An aspartate on a loop, flanked by acidic residues and small hydrophobic surfaces, marks the binding site on the target, an ACT domain-containing protein from Methanonatronarchaeia. The binder is a nanobody, and both chains are numbered sequentially rather than by an antibody scheme.

Target sequence: MKLVKQVSVFLKNQPGELARLFKEIDDGGIDVSAFEIAEAGDFGVIRLITPEPERLKQKLGASDYTVSEVRVISINSGDVSRASAILGRSDINIEYAYSACHIDGENRVIMKVDDPEAGLNAIKK

Starting nanobody: EVQLVESGGGLVQTGDSLRLSCAASGSSFGGYRVAWFRQAPGKQRELVARVLFPVLKLYADFAKVRFTISRDTAKQTVYLQMSSLRPEDTAVYYCAVPGLDSYYWGQGTQVTVSS

The two are predicted to dock like this:
Amino acid sequence: MKLVKQVSVFLKNQPGELARLFKEIDDGGIDVSAFEIAEAGDFGVIRLITPEPERLKQKLGASDYTVSEVRVISINSGDVSRASAILGRSDINIEYAYSACHIDGENRVIMKVDDPEAGLNAIKK
Amino acid sequence: EVQLVESGGGLVQTGDSLRLSCAASGSSFGGYRVAWFRQAPGKQRELVARVLFPVLKLYADFAKVRFTISRDTAKQTVYLQMSSLRPEDTAVYYCAVPGLDSYYWGQGTQVTVSS
């Protein structure tokens, strides 16, 4: 398990906007390993995991997207029950989580917590 | 863990063709995304071509006409066919497979194109 960078992109909740986003990413030659969409009224938040987070931020920023970066915890899916119990006892909130497939066949879960470094340190013990 | 082995590099002359191979050892290309990168001396590594199997292929502008990425599913091997080679194609060529937050890289194969 480890901390990874997540790139978040704010996108209008309108037809064709996701296709435009992925066209920009594809034009940059940037791989996306996992993503999820969280809807928030007139906007969606697209959460992206990539081998190249800096290139993704630069490409999307140059195309006038609003982007941000946060650190998230990547764990094996088999550890979710144990990790969530540890985080709860440590008073560390899980804000959201989503699944990601990995090339080596190991399923991952991405967790955004309110204190990523403390959360990771707690789970490692 | 994915382990990648490139082969097929060598010294060739301007205008020649060369086929690079990438094989996964210890496991198959379980994912559907494979890429070729290259790094010339003193330059940053750059994308040459990538494939999202079974159908989607993407090429860098310099490669669109002269290079073709393909695979042999039975052999679990991905190829980069390079034609009309030029001295500026001289580089170490790497096969890569994206993991969650980083690439798995091969050791690379040297391609040298003389005038």

That aspartate, target D31, initially meets binder R50 in CDR2 and P98 and Y103 in CDR3. Each design applies one or more swaps to the incumbent, the best binder so far. All structures and outcomes are computed predictions, not measurements.

The binder with P98R/D101R should bind the target far less avidly than the incumbent, and is discarded. In CDR3, P98 rests against target D31, while D101 pairs with target K2 and touches V4. The variant has no reliable pose. Placing arginine beside the target lysine plausibly causes repulsion, but this design does not separate the swaps.

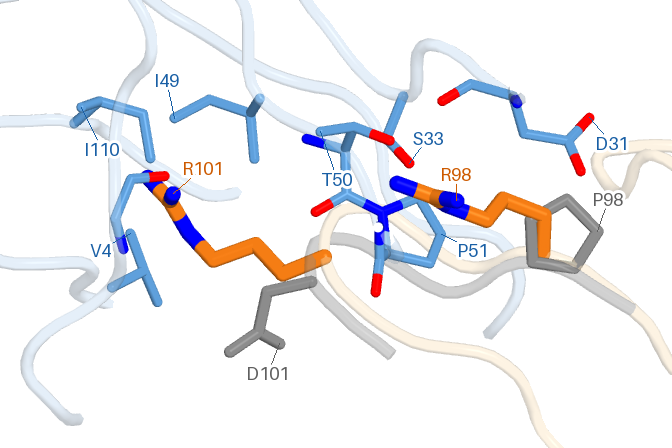
P98R/D101R laid onto the earlier pose near target V4, D31 and P51, with old side chains gray, new ones orange and target residues blue. Each close-up shows one of several predicted models, with close polar atoms joined by dashes; a bond that most other predictions lack is treated as absent in the text.

Relative to the incumbent, L100I is predicted to bind about the same, and leucine stays. Either CDR3 residue hydrogen-bonds through its backbone to target S33 and contacts target I49. Isoleucine also reaches target R108, a gain perhaps offset as binder V97 and Y104 leave target I103.

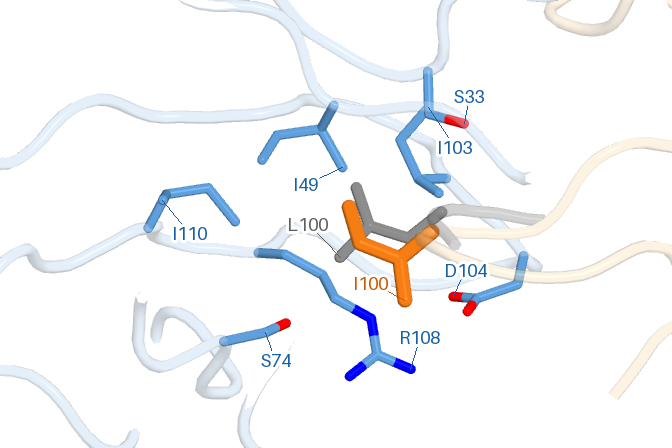
L100I among target S33, I49, I103 and R108.

For the D101V variant, the prediction is much weaker binding, and the swap is dropped. Valine cannot form the salt bridge to target K2, and no dependable pose emerges. Losing this CDR3 aspartate thus appears costly even without a charge reversal.

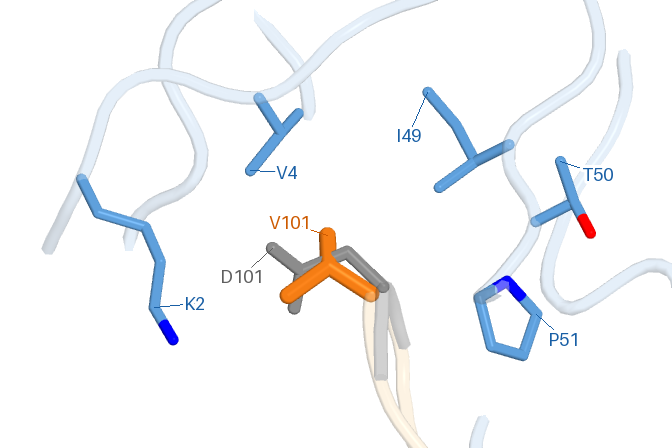
D101V near target K2, V4 and I49.

The binder with L52R/L58F should bind more avidly, and becomes the incumbent. In CDR2, L52 has no stable partner and L58 only grazes target D26 and G29. R52 now forms a salt bridge with target D26, and F58 lies over target G28 and G29, where the lack of side chains leaves backbone accessible to a flat ring. Either swap may contribute.

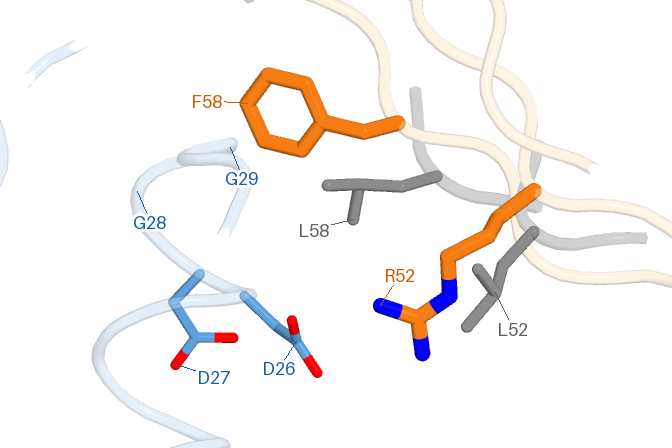
L52R/L58F beside target D26, D27, G28 and G29.

Relative to the incumbent, R33N/F58N/P98I is expected to bind similarly, and is not retained. The pose shifts, and CDR1 residue 33 moves its hydrogen bond from the backbone of target V32 to that of H102. N58 loses the ring's packing, while I98 still meets target D31. New contacts may compensate: binder Y32 reaches target D104 and G105, and R52 pairs with target D31.

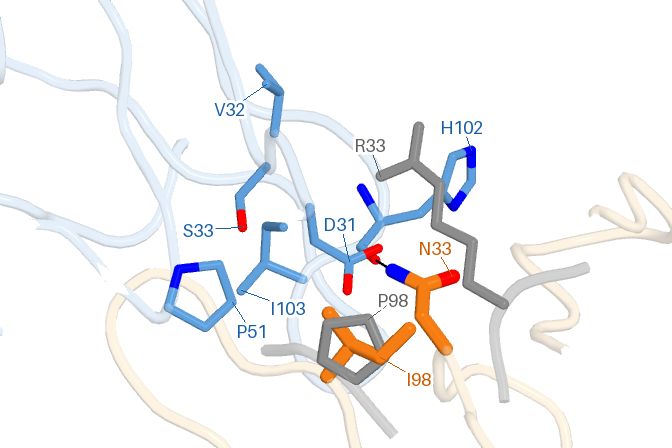
R33N and P98I with target D31, V32 and H102.

The prediction for the S102E variant is stronger binding, and it takes over as incumbent. The CDR3 serine only brushes target P51, whereas the longer, charged glutamate forms a salt bridge with target K2. Additional negative charge around this lysine is the likely benefit.

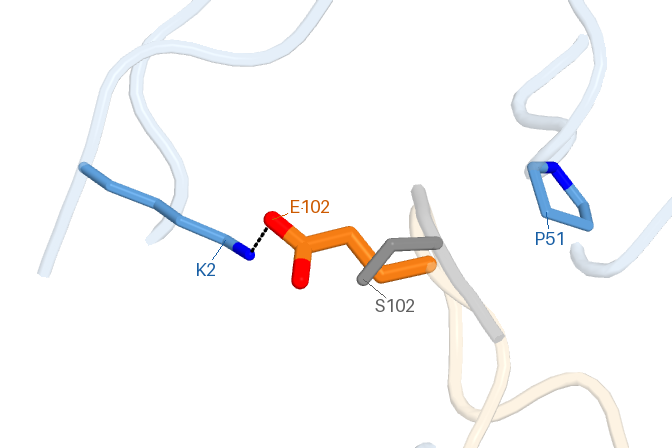
S102E with target K2 and P51.

The binder with R33N/R50N/P98V should bind more avidly than the incumbent, and all three swaps carry forward. Residue 33 leaves the backbone of target V32 to hydrogen-bond with D31. In CDR2, N50 gives up arginine's salt bridge to target D31 but keeps a hydrogen bond to the G29 backbone. V98, like proline, contacts target D31 and P51. Binder Y32 also gains target I103, and R52 gains target G29 and the D26 backbone. Shorter side chains may let the loops settle closer, although no swap can be credited alone.

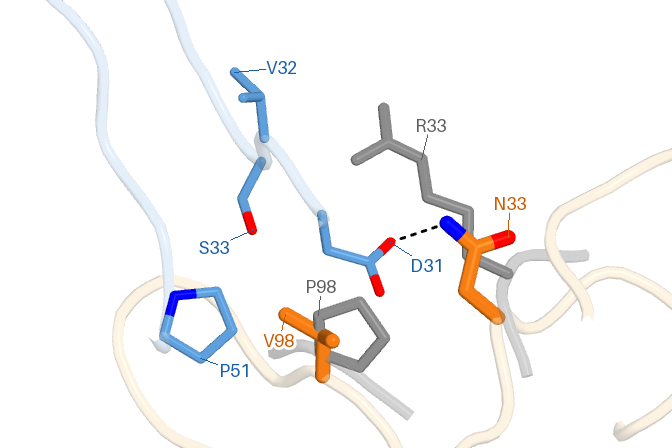
R33N and P98V around target D31, V32, S33 and P51.

Relative to the incumbent, Y32K/G99N/Y103H is predicted to bind far worse, and is set aside. In the incumbent, CDR1 Y32 leans on target I103, CDR3 G99 shares a backbone hydrogen bond with that residue, and Y103 covers target P51 while hydrogen-bonding to E52. The variant cannot be placed with confidence, so the cause remains unresolved.

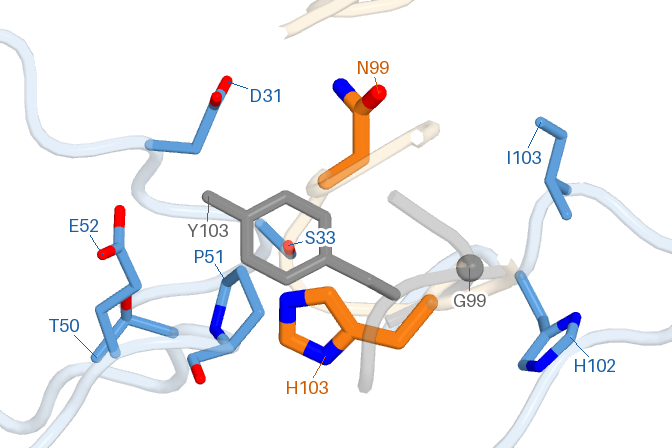
G99N and Y103H laid onto the earlier pose near target P51, E52 and I103.

For the Y32V variant, predicted binding is essentially unchanged, and tyrosine stays. Valine preserves the CDR1 contact with target I103, suggesting that nonpolar surface suffices without a ring or hydroxyl.

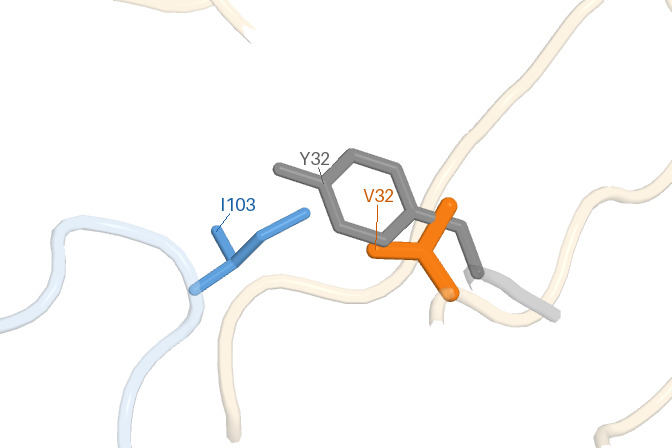
Y32V beside target I103.

The binder with V55G should bind more avidly than the incumbent, and replaces it. Neither residue at this CDR2 position contacts the target consistently, so contacts do not explain the gain. Glycine might ease the loop's backbone geometry.

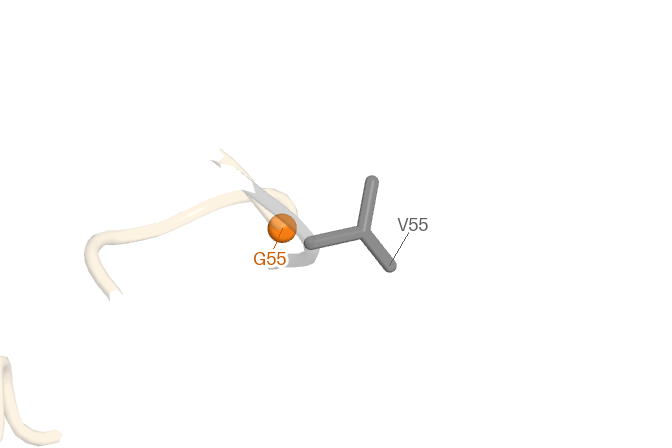
V55G, with no target residue close enough to be drawn.

Relative to the incumbent, F58Y/V98I/L100I is predicted to bind worse, and is dropped. Y58 keeps the CDR2 contacts with target D27 through G29, and I98 adds target S33. I100, however, no longer packs against target S33 or I49, and G99 loses its backbone bond to target I103. Isoleucines on both sides of this glycine may disturb CDR3, but L100I alone is neutral in an earlier background, and the individual effects here are unknown.

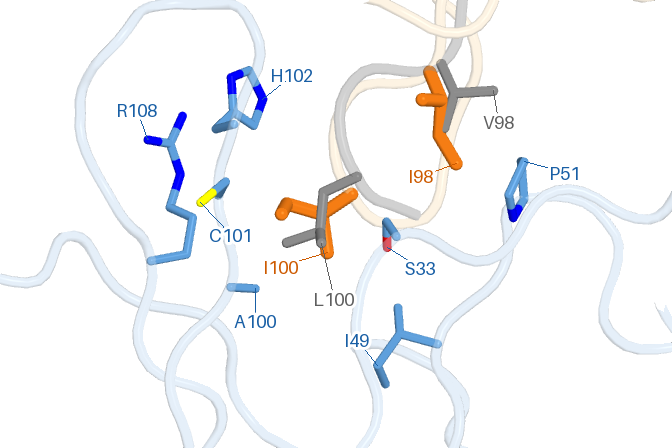
V98I and L100I among target S33, I49, P51 and H102.

The prediction for the Y32L variant is comparable binding, leaving the incumbent in place. Leucine meets target I103 as tyrosine and valine do, consistent with a CDR1 position that accepts varied hydrophobic shapes.

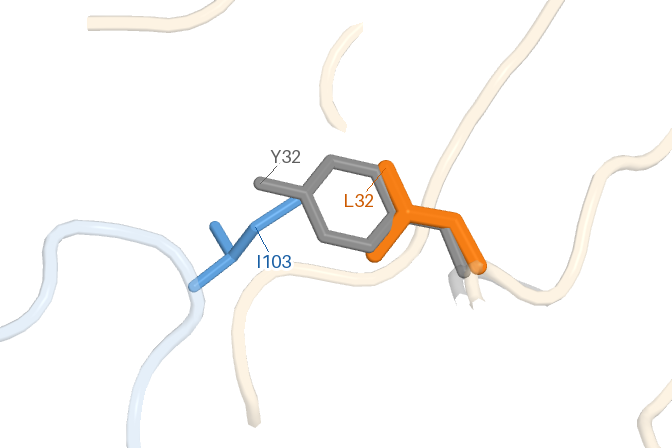
Y32L beside target I103.

The binder with S27V/G31L should bind about as avidly as the incumbent, and is not kept. Neither original CDR1 residue has a lasting contact. V27 reaches target I103 while L31 stays free, and binder S28 and F29 engage the target loop from I103 to G105. In exchange, binder V2 and Y32 leave target I103 and N33 loses its hydrogen bond to target D31, so gains and losses seem to cancel.

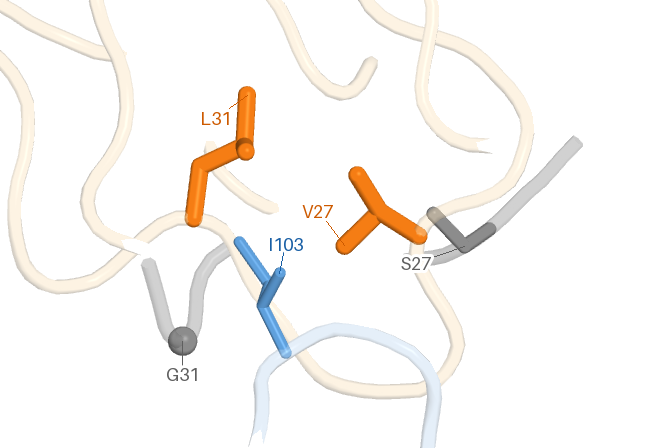
S27V/G31L near target I103, with the old binder laid onto the new pose.

Relative to the incumbent, S27V/Y32L is expected to bind about equally, and the incumbent stands. V27 adds a contact with target I103 and L32 maintains tyrosine's, while binder Y104 loses its hydrogen bond to target H102. More hydrophobic surface in CDR1 brings no evident net benefit.

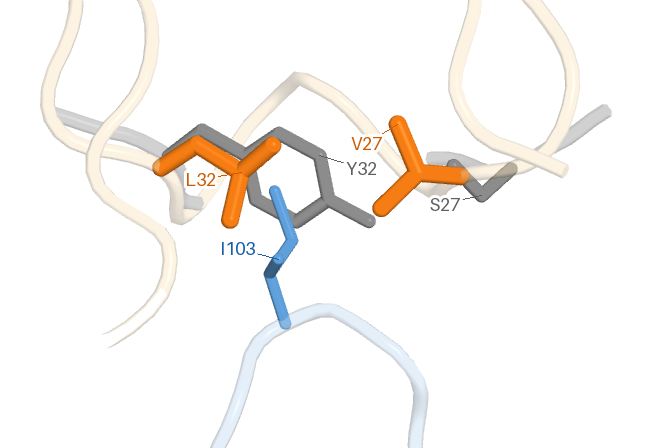
S27V/Y32L around target I103.

For the L100F variant, the prediction is weaker binding, and leucine is retained. The ring keeps leucine's partners and extends to target A34 and I110. However, binder V2 and V97 lose their packing against target I103, and G99 loses its backbone bond there. The extra bulk may improve local coverage at the expense of how CDR3 sits.

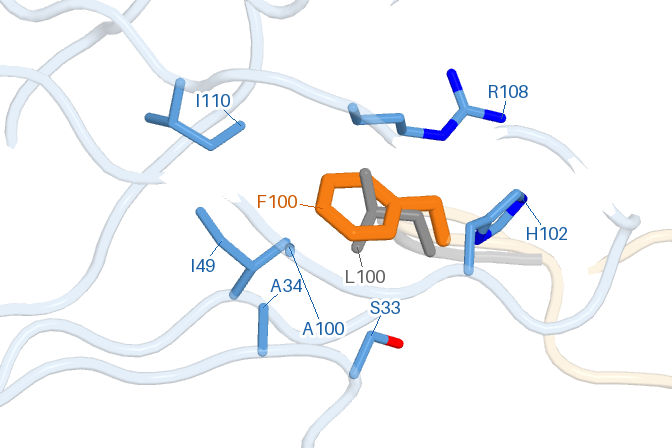
L100F among target S33, A34, I49, R108 and I110.

The binder with Y103K should bind far less avidly than the incumbent, and is discarded. Lysine converts the CDR3 hydrogen bond with target E52 into a salt bridge but abandons target P51. Binder G99 switches from target I103 to S33, and L100 leaves target A100 and H102. A charge pair apparently cannot replace the ring's broad support.

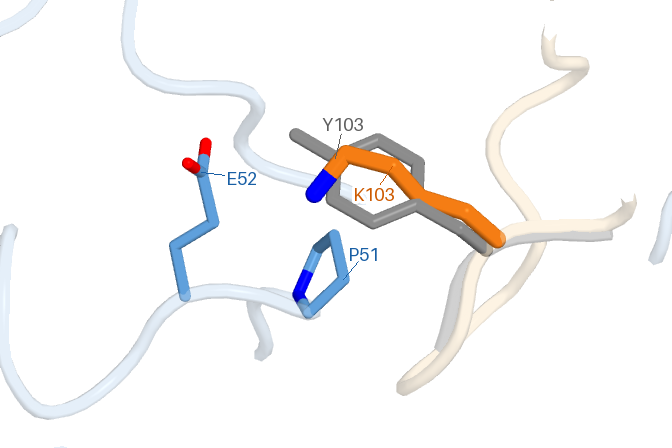
Y103K with target P51 and E52.

Relative to the incumbent, N50L/Y104N is predicted to bind far worse, and neither swap is kept. In CDR2, leucine lacks the amide that bonds to the target G29 backbone and merely skims that residue. In CDR3, N104 loses tyrosine's packing and hydrogen bond with target H102. Binder R52 turns toward target I30 and D31, and G99 trades target I103 for S33. Either swap could drive the decline.

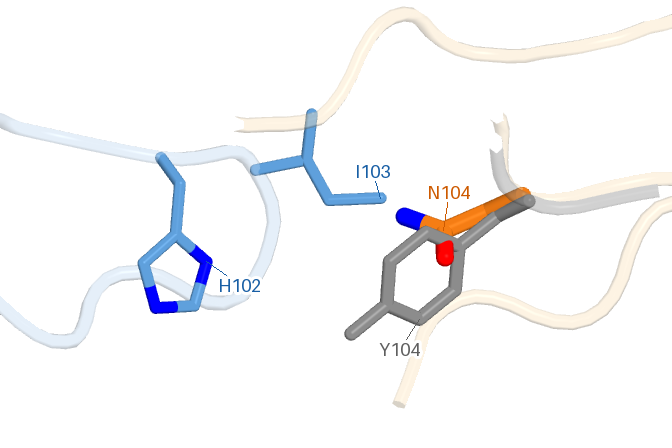
Y104N near target H102 and I103.

The prediction for the F58L variant is much weaker binding, so phenylalanine stays. The restored CDR2 leucine contacts target D26 instead of spanning D27 through G29. Binder N33 releases target D31, and N50 moves its hydrogen bond from target G29 to D31. This single swap suggests that the ring holds neighboring contacts in register; the earlier tolerance of F58N comes with other swaps and a shifted pose.

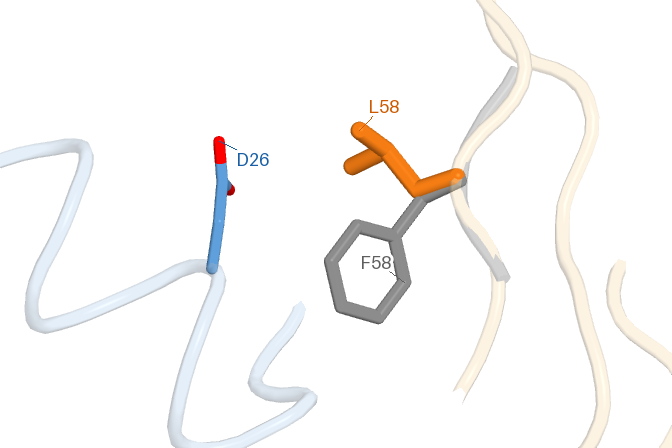
F58L near target D26, with the old binder laid onto the new pose.

The binder with V97D should bind far less avidly than the incumbent, and is rejected. The CDR3 valine rests on target I103, whereas aspartate brings its negative charge close to target D104. Binder V2 and Y32 also lose target I103. Repulsion and lost hydrophobic packing probably outweigh new hydrogen bonds from G99 to target S33 and from Y103 to target D31.

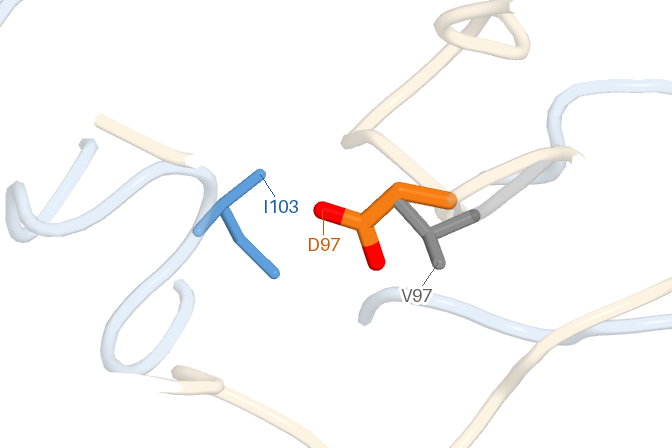
V97D beside target I103.

The best design overall carries R33N/R50N/L52R/V55G/L58F/P98V/S102E. Its interface is confidently modelled, and it is predicted to bind far better than the starting nanobody.

Final sequence: EVQLVESGGGLVQTGDSLRLSCAASGSSFGGYNVAWFRQAPGKQRELVANVRFPGLKFYADFAKVRFTISRDTAKQTVYLQMSSLRPEDTAVYYCAVVGLDEYYWGQGTQVTVSS

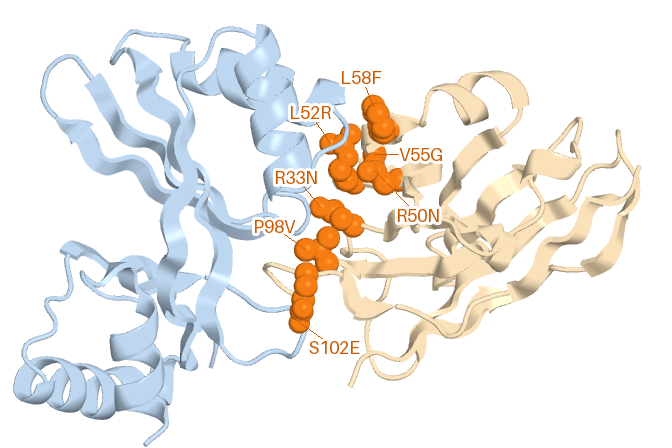
The final complex, with the target pale blue, the binder pale orange and side chains that differ from the start as orange spheres.

The predictions favor a binder anchored by CDR3, with acidic residues at 101 and 102 facing target K2 and tyrosine at 103 across target P51 and E52. They favor valine at 97 against target I103, a medium-sized aliphatic residue at 100, and a loop conformation that lets G99 bond to the target I103 backbone. In CDR2, they prefer phenylalanine at 58 over the target's glycines and, for reasons the contacts leave open, glycine at 55. Evidence from combined swaps also supports arginine at 52 opposite target D26, compact N33, N50 and V98 around target G29 and D31, and tyrosine at 104 against target H102. Binder position 32 accepts tyrosine, valine or leucine.

The predictions disfavor removing the acid at binder position 101, introducing one at 97, enlarging 100 to phenylalanine, or replacing the rings at 58 and 103 with leucine and lysine, respectively. On this target, a new salt bridge or extra packing is expected to help only if the surrounding interface stays seated.